# A minibinder against Carnobacterium arsenate reductase

Target, arsenate reductase from Carnobacterium: MLNFYEHKLCSTCRKGRKWLKNNAIEFQTIDMIAQPPSKEQLIAWMTASDLPVSRFFNGKGNRYRELNLKDHLSDMTIEAAAEILSTDGMLIKRPLITDGSKITLGFNEEDFEKEWLK

Starting minibinder, 93 residues: SNKVRNKFIELLDKYSDEMGDVAKEAYKLLKEKDFFKIGKLLTKNRGSKAVQNLAGDYAAFFLSLPDDVELSEDDAGLHEALASFVVEVEKSQ

In silico complex, binder last:
Amino acid sequence: MLNFYEHKLCSTCRKGRKWLKNNAIEFQTIDMIAQPPSKEQLIAWMTASDLPVSRFFNGKGNRYRELNLKDHLSDMTIEAAAEILSTDGMLIKRPLITDGSKITLGFNEEDFEKEWLK
Amino acid sequence: SNKVRNKFIELLDKYSDEMGDVAKEAYKLLKEKDFFKIGKLLTKNRGSKAVQNLAGDYAAFFLSLPDDVELSEDDAGLHEALASFVVEVEKSQ
């Protein structure tokens, strides 16, 4: 069972849901605005993914721009990034999809095929 | 595709009397494609009932769209600003 972290007005999330449904993959949705991932969960995901912390941020969002984060991400620790992301789900890159061990961020068909088709 | 832009214009027209100068500024920023400033402007004015109603109408519009709708780059940018604004209105309620 996949967990699909989304926001109800997320256009990229529509693409992700459509792709999963078209491939008959079961998932449940979690509203990341109402129930943002904890700092500890974000640390675990970032650590396990070995992705730059910047990949977890919604760089197109108003909150991202208001906080002027672009200049600080290259030096930011995972713990500092997780702290910020846990306070405002609109900052988190969406959709975030996980089976509990691995994740995908945003929508990329090649990544989805690699991680979720099997 | 201009679905988001056209809906936003429709909502600005609908609430322009109550919004006053806020609507005029929103039109100006839309023409300039300054979507970030549109989001800030509307969020700053979220105490207005007209602005709150615009937020609700926009959310209902977006949720009514078919799952397969594609947004242009401009519509996607405007939508991101409007979605952020809607979230801020909902937090205040």
């Amino acid at each position: 069972m996949l967990n699909f972290y989304e926001h109800k007005l997320c256009s990229t999330c529509r693409k992700g849901r459509k792709w999963l449904k078209n491939n008959a993959i079961e998932f449940q949705t979690i509203d990341m605005i109402a129930q943002p991932p904890s700092k500890e969960q974000l640390i675990a995901w970032m650590t396990a993914s070995d992705l730059p912390v910047s990949r977890f941020f919604n760089g197109k969002g108003n909150r991202y721009r208001e906080l002027n984060l672009k200049d600080h991400l290259s030096d930011m620790t995972i713990e500092a990034a997780a702290e910020i992301l846990s306070t405002d789900g609109m900052l988190i890159k969406r959709p975030l999809i996980t089976d509990g061990s691995k994740i995908t961020l945003g929508f990329n068909e090649e990544d989805f095929e690699k991680e979720w088709l099997k | 595709s201009n679905k988001v832009r056209n809906k936003f214009i429709e909502l600005l027209d609908k609430y322009s009397d109550e919004m006053g100068d806020v609507a005029k500024e929103a039109y100006k920023l839309l023409k300039e494609k300054d979507f970030f400033k549109i989001g800030k402007l509307l969020t700053k004015n979220r105490g207005s009932k007209a602005v709150q109603n615009l937020a609700g109408d926009y959310a209902a519009f977006f949720l009514s769209l078919p799952d397969d709708v594609e947004l242009s780059e401009d519509d996607a940018g405007l939508h991101e600003a409007l979605a952020s604004f809607v979230v801020e209105v909902e937090k205040s309620q």

The site includes the target's His7–Cys10 loop, the helical stretch after it that bears Arg14, and a neighbouring patch around Asn62, Met90 and Arg94. The binder meets it with helices 3, 4 and 5 and the loop between helices 4 and 5.

All structures and changes in binding described here are predictions, not measurements. Each candidate is compared with the parent, the best design up to that point, and every substitution is in the binder.

## The target's Asn62 patch and Leu9 loop

Candidate 1 combines Phe36→Met and Ser84→Thr. Phe36, in helix 3, rests against target Asn62, Arg65 and Glu66; Ser84, in helix 5, touches that same Asn62. The result is a poorer predicted binder. Met36 misses Glu66 and Thr84 only grazes target Met90, so thinner coverage of this patch may be responsible.

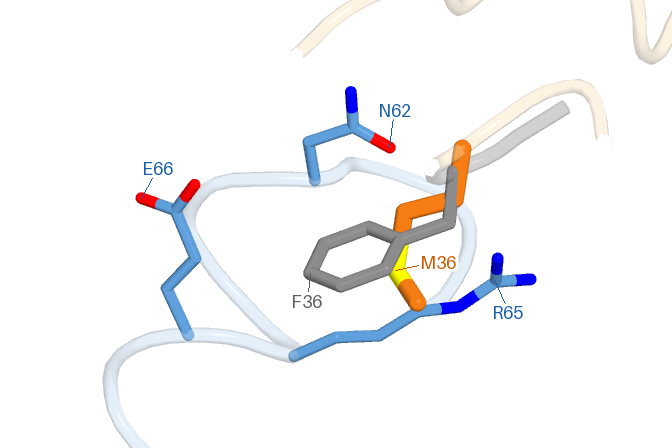
Phe36→Met beside target Asn62, Arg65 and Glu66, with the old side chain gray, the new one orange and target residues blue. Here and below, any dashes link polar atoms that lie close in one sampled model; the text goes by what most predictions agree on, which may be fewer bonds.

Candidate 2 carries Ala59→Tyr, Ala83→Trp and Lys91→Tyr. The alanines, in helices 4 and 5, contact target Leu9, while Lys91 brushes target Asp88. The modelled interface deteriorates sharply. Trp83 hydrogen-bonds to target His7 and spreads over its surroundings, Tyr59 keeps Leu9, and Tyr91 finds target Ile33. However, binder Leu63 and His79 lose Leu9, suggesting that the rings disrupt a close fit.

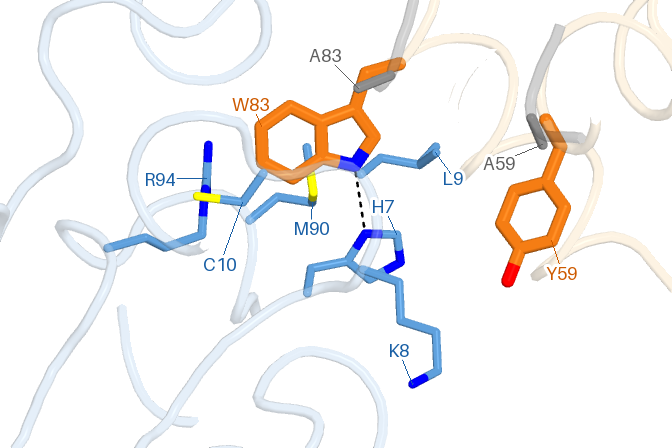
Ala83→Trp and Ala59→Tyr around target His7, Lys8, Leu9, Cys10, Met90 and Arg94.

Candidate 3 pairs Phe36→Glu, on the target's Asn62 patch, with Leu65→Glu, where the loop backbone hydrogen-bonds to target Arg14. The modelled interface deteriorates. Glu36 retains only target Arg65, and binder positions 65–67 lose their bonds to Arg14. Negative charge near arginines apparently cannot replace the original fit.

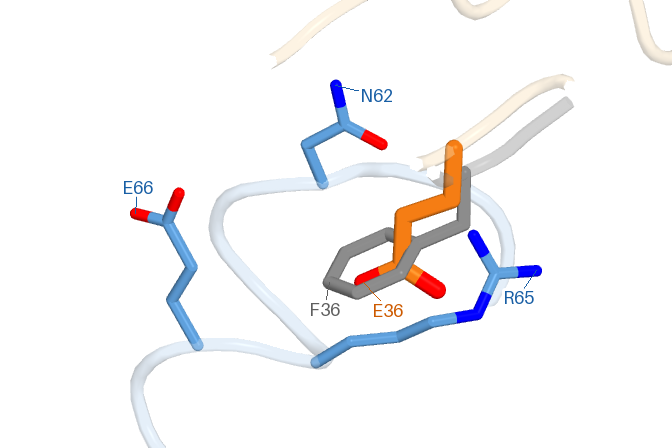
Phe36→Glu near target Asn62, Arg65 and Glu66.

Candidate 4 makes Val87→Asp and Glu90→Leu in helix 5. Val87 leans on target Met90, and Glu90 forms a salt bridge with target Lys8. This is a poorer predicted binder. Asp87 gains a hydrogen bond to target His7, but Leu90 cannot pair with Lys8. The lost bridge and a charge beside methionine are both plausible costs.

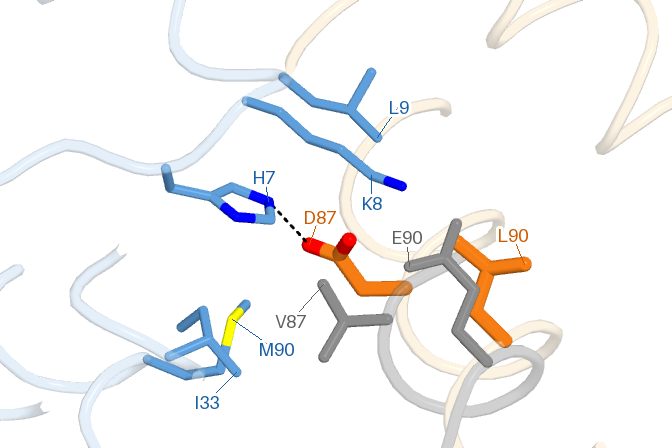
Val87→Asp and Glu90→Leu among target His7, Lys8, Leu9, Ile33 and Met90.

## The binder's loop and the target's basic residues

Candidate 5 brings together Lys44→Asp, Asp67→Glu and Glu88→Asp. Lys44 has no lasting target contact, Asp67 pairs with target Arg14, and Glu88 sits near the like-charged target Asp88. The modelled interface improves, and all three substitutions pass into the new parent. Glu67 bridges to target Arg17 and Lys21, binder Asp88 pairs with target Arg63, and Asp44 stays out of contact. Better charge matching is a likely reason, though no single substitution can be credited.

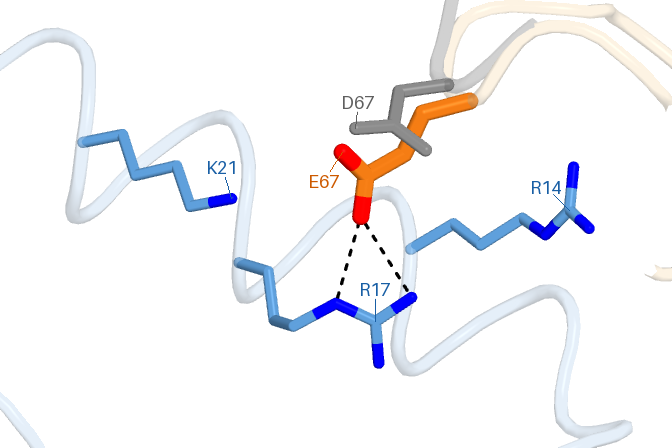
Asp67→Glu facing target Arg14, Arg17 and Lys21.

Candidate 6 tries Tyr27→Leu and Leu71→Phe. Tyr27, in helix 2, is off the interface; Leu71, in the loop, skims target Ser11. Predicted binding is essentially unchanged, so the parent stays. Phe71 meets Ser11 more fully, without evident benefit, and Leu27 makes no contact.

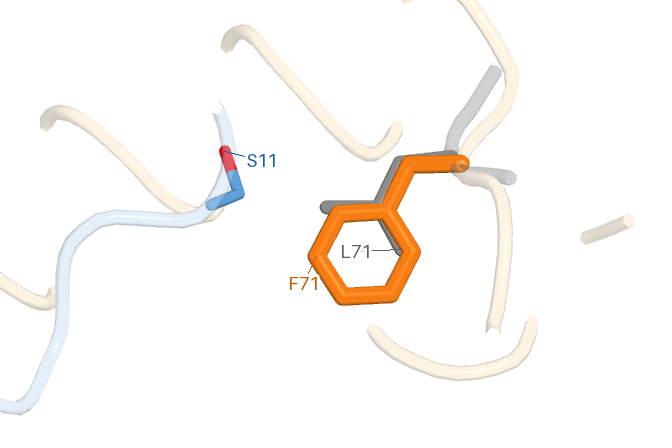
Leu71→Phe next to target Ser11.

Candidate 7 again takes Leu71→Phe near target Ser11, now with Gly77→Asn at a helix 5 position without a regular partner. The modelled interface is about as good as before. Phe71 lies against Ser11 and Asn77 grazes target Lys60, while Glu67 loses target Lys21. Small gains and losses may cancel.

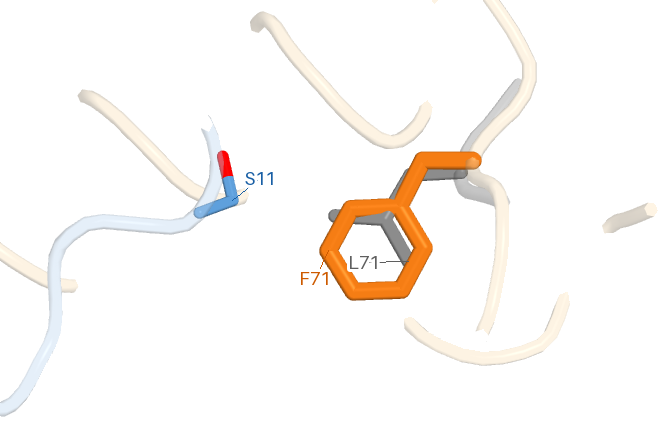
Leu71→Phe shown with target Ser11.

Candidate 8 has Ser72→Asp and Asp88→Glu. Ser72 is a loop residue without a partner, and binder Asp88 pairs with target Arg63. Predicted binding holds level. Asp72 contacts nothing, and Glu88 trades the bridge for proximity to target Asp88. That bridge therefore seems dispensable, although renewed contact between Ser84 and target Asn62 might compensate.

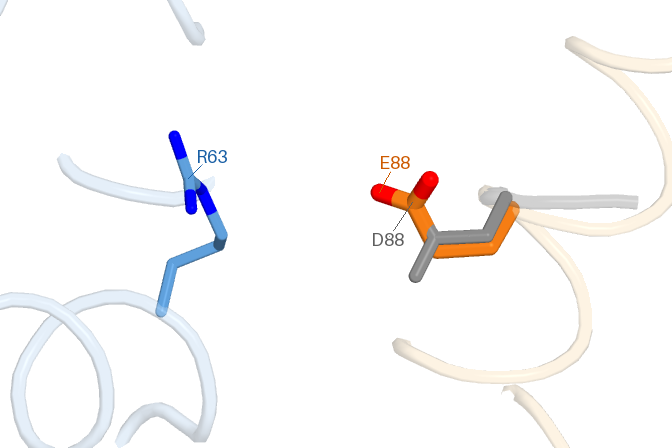
Asp88→Glu beside target Arg63.

Candidate 9 introduces Leu65→Asp and Glu67→Trp. Leu65 binds target Arg14 through its backbone; Glu67 touches Arg14 and bridges to target Arg17 and Lys21. A poorer predicted binder results. Asp65 keeps the backbone bond and Trp67 still contacts Arg14, but position 67 loses its salt bridges, probably the main cost.

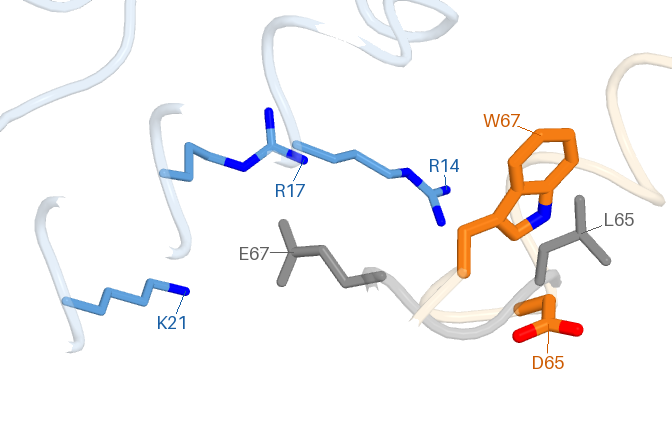
Glu67→Trp and Leu65→Asp along target Arg14, Arg17 and Lys21.

Candidate 10 combines Glu67→Asn, Glu90→Ala and Lys91→Arg. Glu67 pairs with target Arg17 and Lys21, Glu90 with target Lys8, and Lys91 with target Asp88, close to target Arg63. The modelled interface deteriorates. Arg91 preserves the Asp88 bridge, but Asn67 makes only glancing contact and Ala90 none. Removing acids opposite basic residues is the likely explanation.

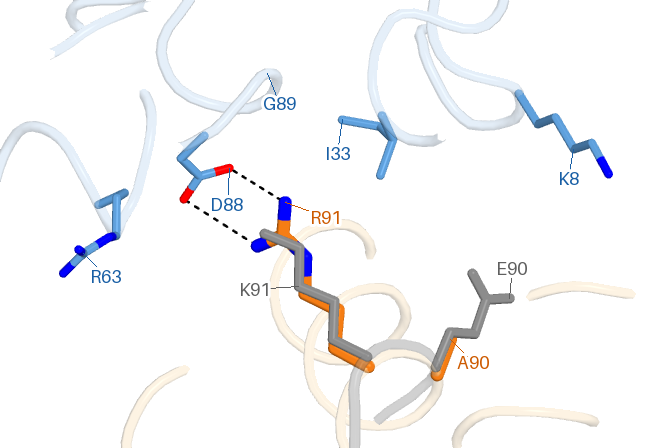
Lys91→Arg and Glu90→Ala near target Lys8, Ile33, Arg63 and Asp88.

## The binder's helices across the site

Candidate 11 makes Phe36→Leu, Ser84→Val and Glu90→Asp. Phe36 covers target Asn62, Arg65 and Glu66, Ser84 has a backbone hydrogen bond with target Arg63, and Glu90 pairs with target Lys8. This is a much poorer predicted binder. Leu36 gains a backbone bond to Asn62 but loses Glu66, Val84 exchanges Arg63 for target Met90, and Asp90 keeps its bridge. A looser fit is plausible, but the contacts do not explain so large a drop.

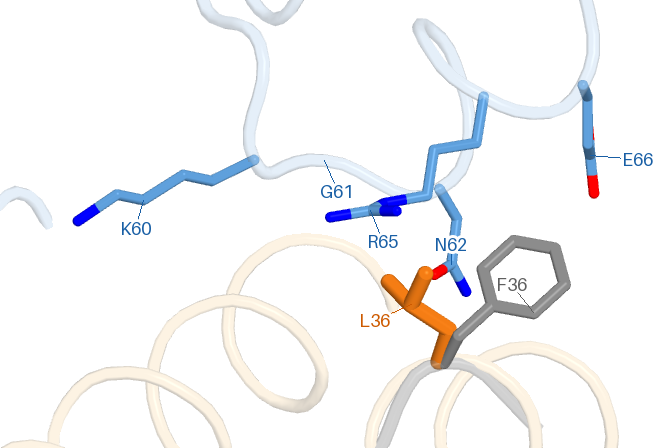
Phe36→Leu against target Lys60, Gly61, Asn62, Arg65 and Glu66.

Candidate 12 pairs Ala59→Leu, beside target Leu9, with Leu65→Val, whose backbone holds target Arg14. The modelled interface neither improves nor deteriorates appreciably. Leu59 adds contact with target Lys8 and Val65 keeps the backbone bond. That gain may be offset as Leu63 loses Leu9, Pro66 loses Arg14 and Glu67 loses target Lys21.

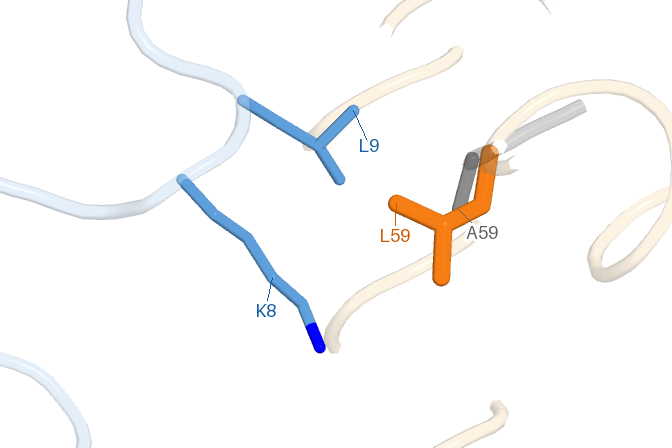
Ala59→Leu at target Lys8 and Leu9.

Candidate 13 carries Phe36→Trp, on the target's Asn62 patch, and Glu80→Gln. Glu80, in helix 5, hydrogen-bonds to target Asn58, touches target Gly61 and pairs with target Arg94. It is a poorer predicted binder. Neutral Gln80 gives up these partners for target Lys60, and Trp36 misses target Glu66 despite its size. Either loss could matter.

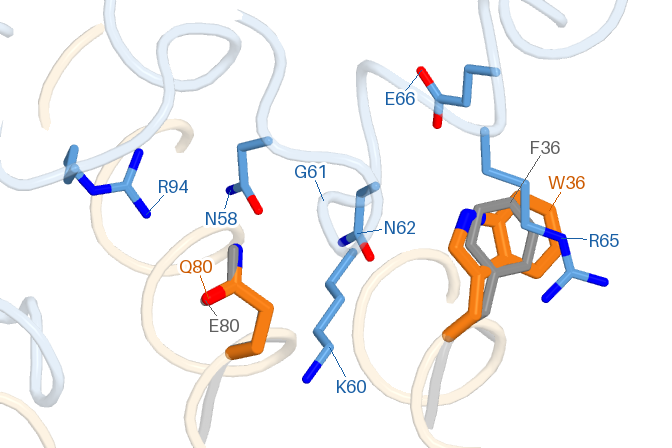
Glu80→Gln and Phe36→Trp among target Asn58, Lys60, Gly61, Asn62, Arg65, Glu66 and Arg94.

Candidate 14 makes Phe62→Gln and Glu80→Lys. Phe62, in helix 4, lies across target Leu9, Ser11 and Arg14, with a backbone bond to Arg14; Glu80 engages target Asn58, Gly61 and Arg94. The modelled interface deteriorates severely. The binder cannot be placed reliably, so its new contacts are unknown. Losing an aromatic surface and setting a positive charge opposite Arg94 could both contribute.

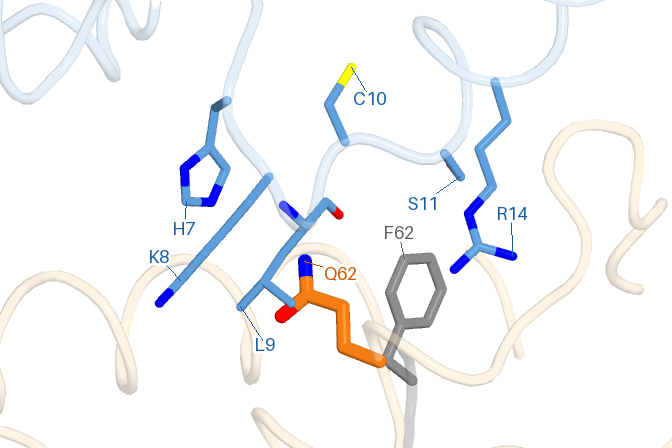
Phe62→Gln, overlaid on the parent's pose, near target Lys8, Leu9, Cys10, Ser11 and Arg14.

Candidate 15 combines Pro66→Val, Glu70→Ala and Ala83→Gln. Pro66's backbone binds target Arg14, Glu70 brushes target Lys15, and Ala83 sits against target Leu9. The outcome is a poorer predicted binder. Val66 keeps the backbone bond, Ala70 loses contact, and Gln83 reaches target Met90 as well as Leu9. The contacts give no clear cause, though a bulkier polar residue at 83 or a floppier loop might hurt.

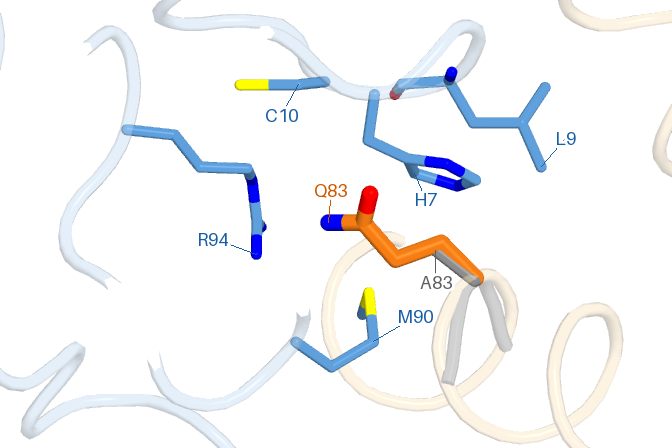
Ala83→Gln among target His7, Leu9, Cys10, Met90 and Arg94.

## Around target Ser11 and Arg14

Candidate 16 tries Glu67→Asp and His79→Arg. Glu67 touches target Arg14 and pairs with target Arg17 and Lys21; His79, in helix 5, contacts target Leu9 and hydrogen-bonds to its backbone. This is a better predicted binder and becomes the parent. Asp67 adds an Arg14 bridge to the existing ones, Arg79 hydrogen-bonds to target Ser11, and binder Val69 and Leu71 engage Arg14. The loop seems better seated, through either substitution or both.

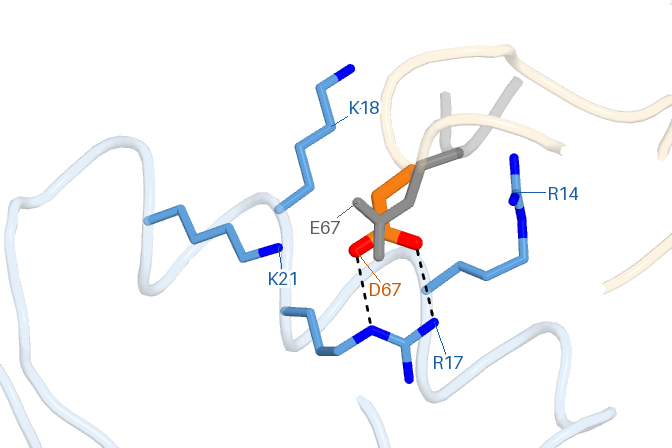
Glu67→Asp facing target Arg14, Arg17, Lys18 and Lys21.

Candidate 17 has Asp67→Glu and Ser84→Asn. Asp67 pairs with target Arg14, Arg17 and Lys21, while Ser84 now only skims target Arg63 and Met90. Predicted binding is little changed, and the parent stands. Glu67 keeps Arg17 and Lys21 but releases Arg14, and Asn84 meets target Asn62. Either acid appears to serve at 67.

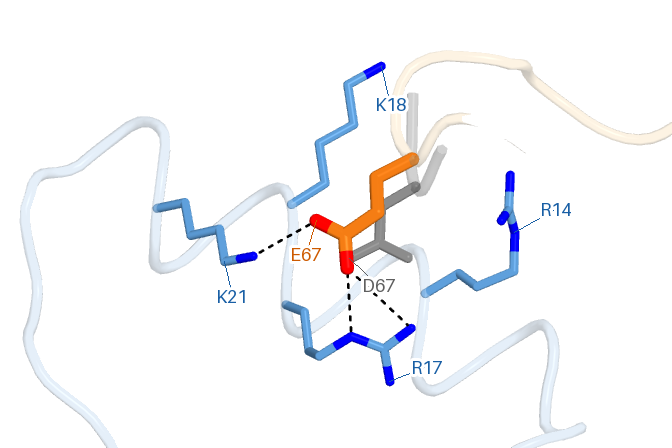
Asp67→Glu alongside target Arg14, Arg17, Lys18 and Lys21.

Candidate 18 pairs Arg79→Gln with Ser84→Asn. Arg79 hydrogen-bonds to target Ser11, and Ser84 lies lightly on target Arg63 and Met90. The modelled interface deteriorates. Gln79 bonds to the backbone of target Leu9 and Asn84 to Arg63, but Ala59 loses Leu9 and Asp67 sits less closely against target Arg14 and Arg17. These neighbouring shifts may outweigh the new bonds.

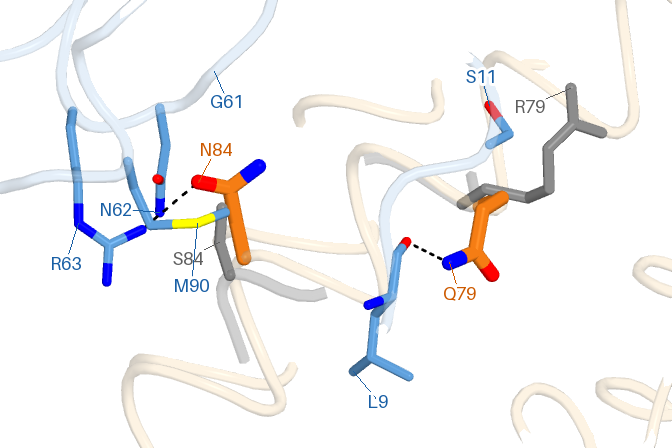
Ser84→Asn and Arg79→Gln near target Leu9, Ser11, Gly61, Asn62, Arg63 and Met90.

Candidate 19 makes Leu71→Phe and Arg79→Ser. Leu71 rests on target Arg14, and Arg79 contacts and hydrogen-bonds to target Ser11. The modelled interface improves, and both substitutions are kept. Phe71 spans Ser11 and Arg14, while Ser79 only grazes Ser11 and target Leu9. Glu70 gains a bridge to target Lys18 as Asp67 releases Arg14. Since Phe71 brought no net gain in candidates with His79, a small residue at 79 may give the ring room to settle.

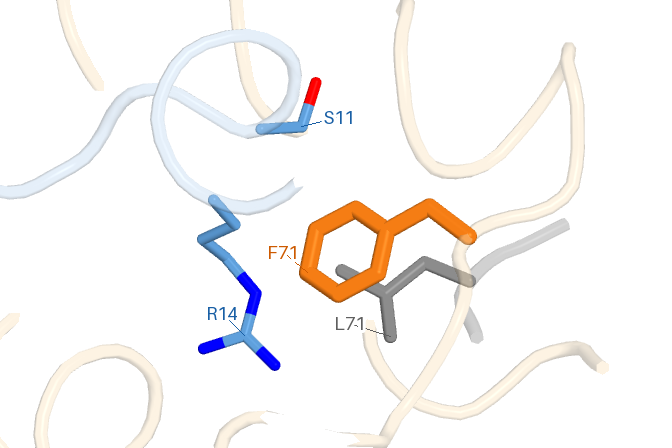
Leu71→Phe against target Ser11 and Arg14.

## What this target wants from a binder

Candidate 19 is the best design overall and a far better predicted binder than the start, with a confidently modelled interface. It carries Lys44→Asp, Leu71→Phe, His79→Ser and Glu88→Asp, with position 67 back at aspartate.

Its sequence: SNKVRNKFIELLDKYSDEMGDVAKEAYKLLKEKDFFKIGKLLTDNRGSKAVQNLAGDYAAFFLSLPDDVEFSEDDAGLSEALASFVVDVEKSQ

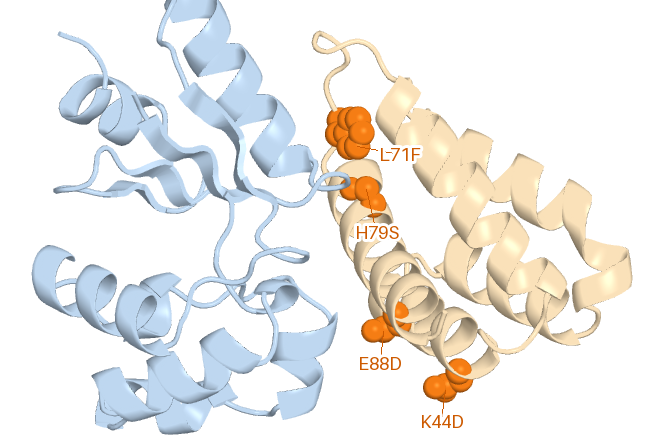
The final complex, with the target pale blue, the binder pale orange and side chains that differ from the start as orange spheres.

Substitutions were always made in groups, so preferences at single positions are inferences. The predictions favor a close nonpolar fit around target Leu9, from binder Ala59, Phe62, Leu63, Ala83 and Val86, with Val87 against target Met90. Leucine appears tolerated at 59, but 83 seems best kept small. Phenylalanine is favored at 36, where every replacement misses target Glu66, and at 71 when paired with serine at 79.

They also favor acids facing the target's basic residues: aspartate or glutamate at binder position 67 near Arg17 and Lys21, Glu80 opposite Arg94, and Glu90 opposite Lys8. The binder's loop holds target Arg14 through backbone hydrogen bonds at 65, 66 and 69.

The predictions argue against neutralizing or reversing those acids, adding acids at 65 or 87, replacing Phe36 or Phe62, and crowding large rings around target Leu9, where extra contacts can come at the expense of existing ones.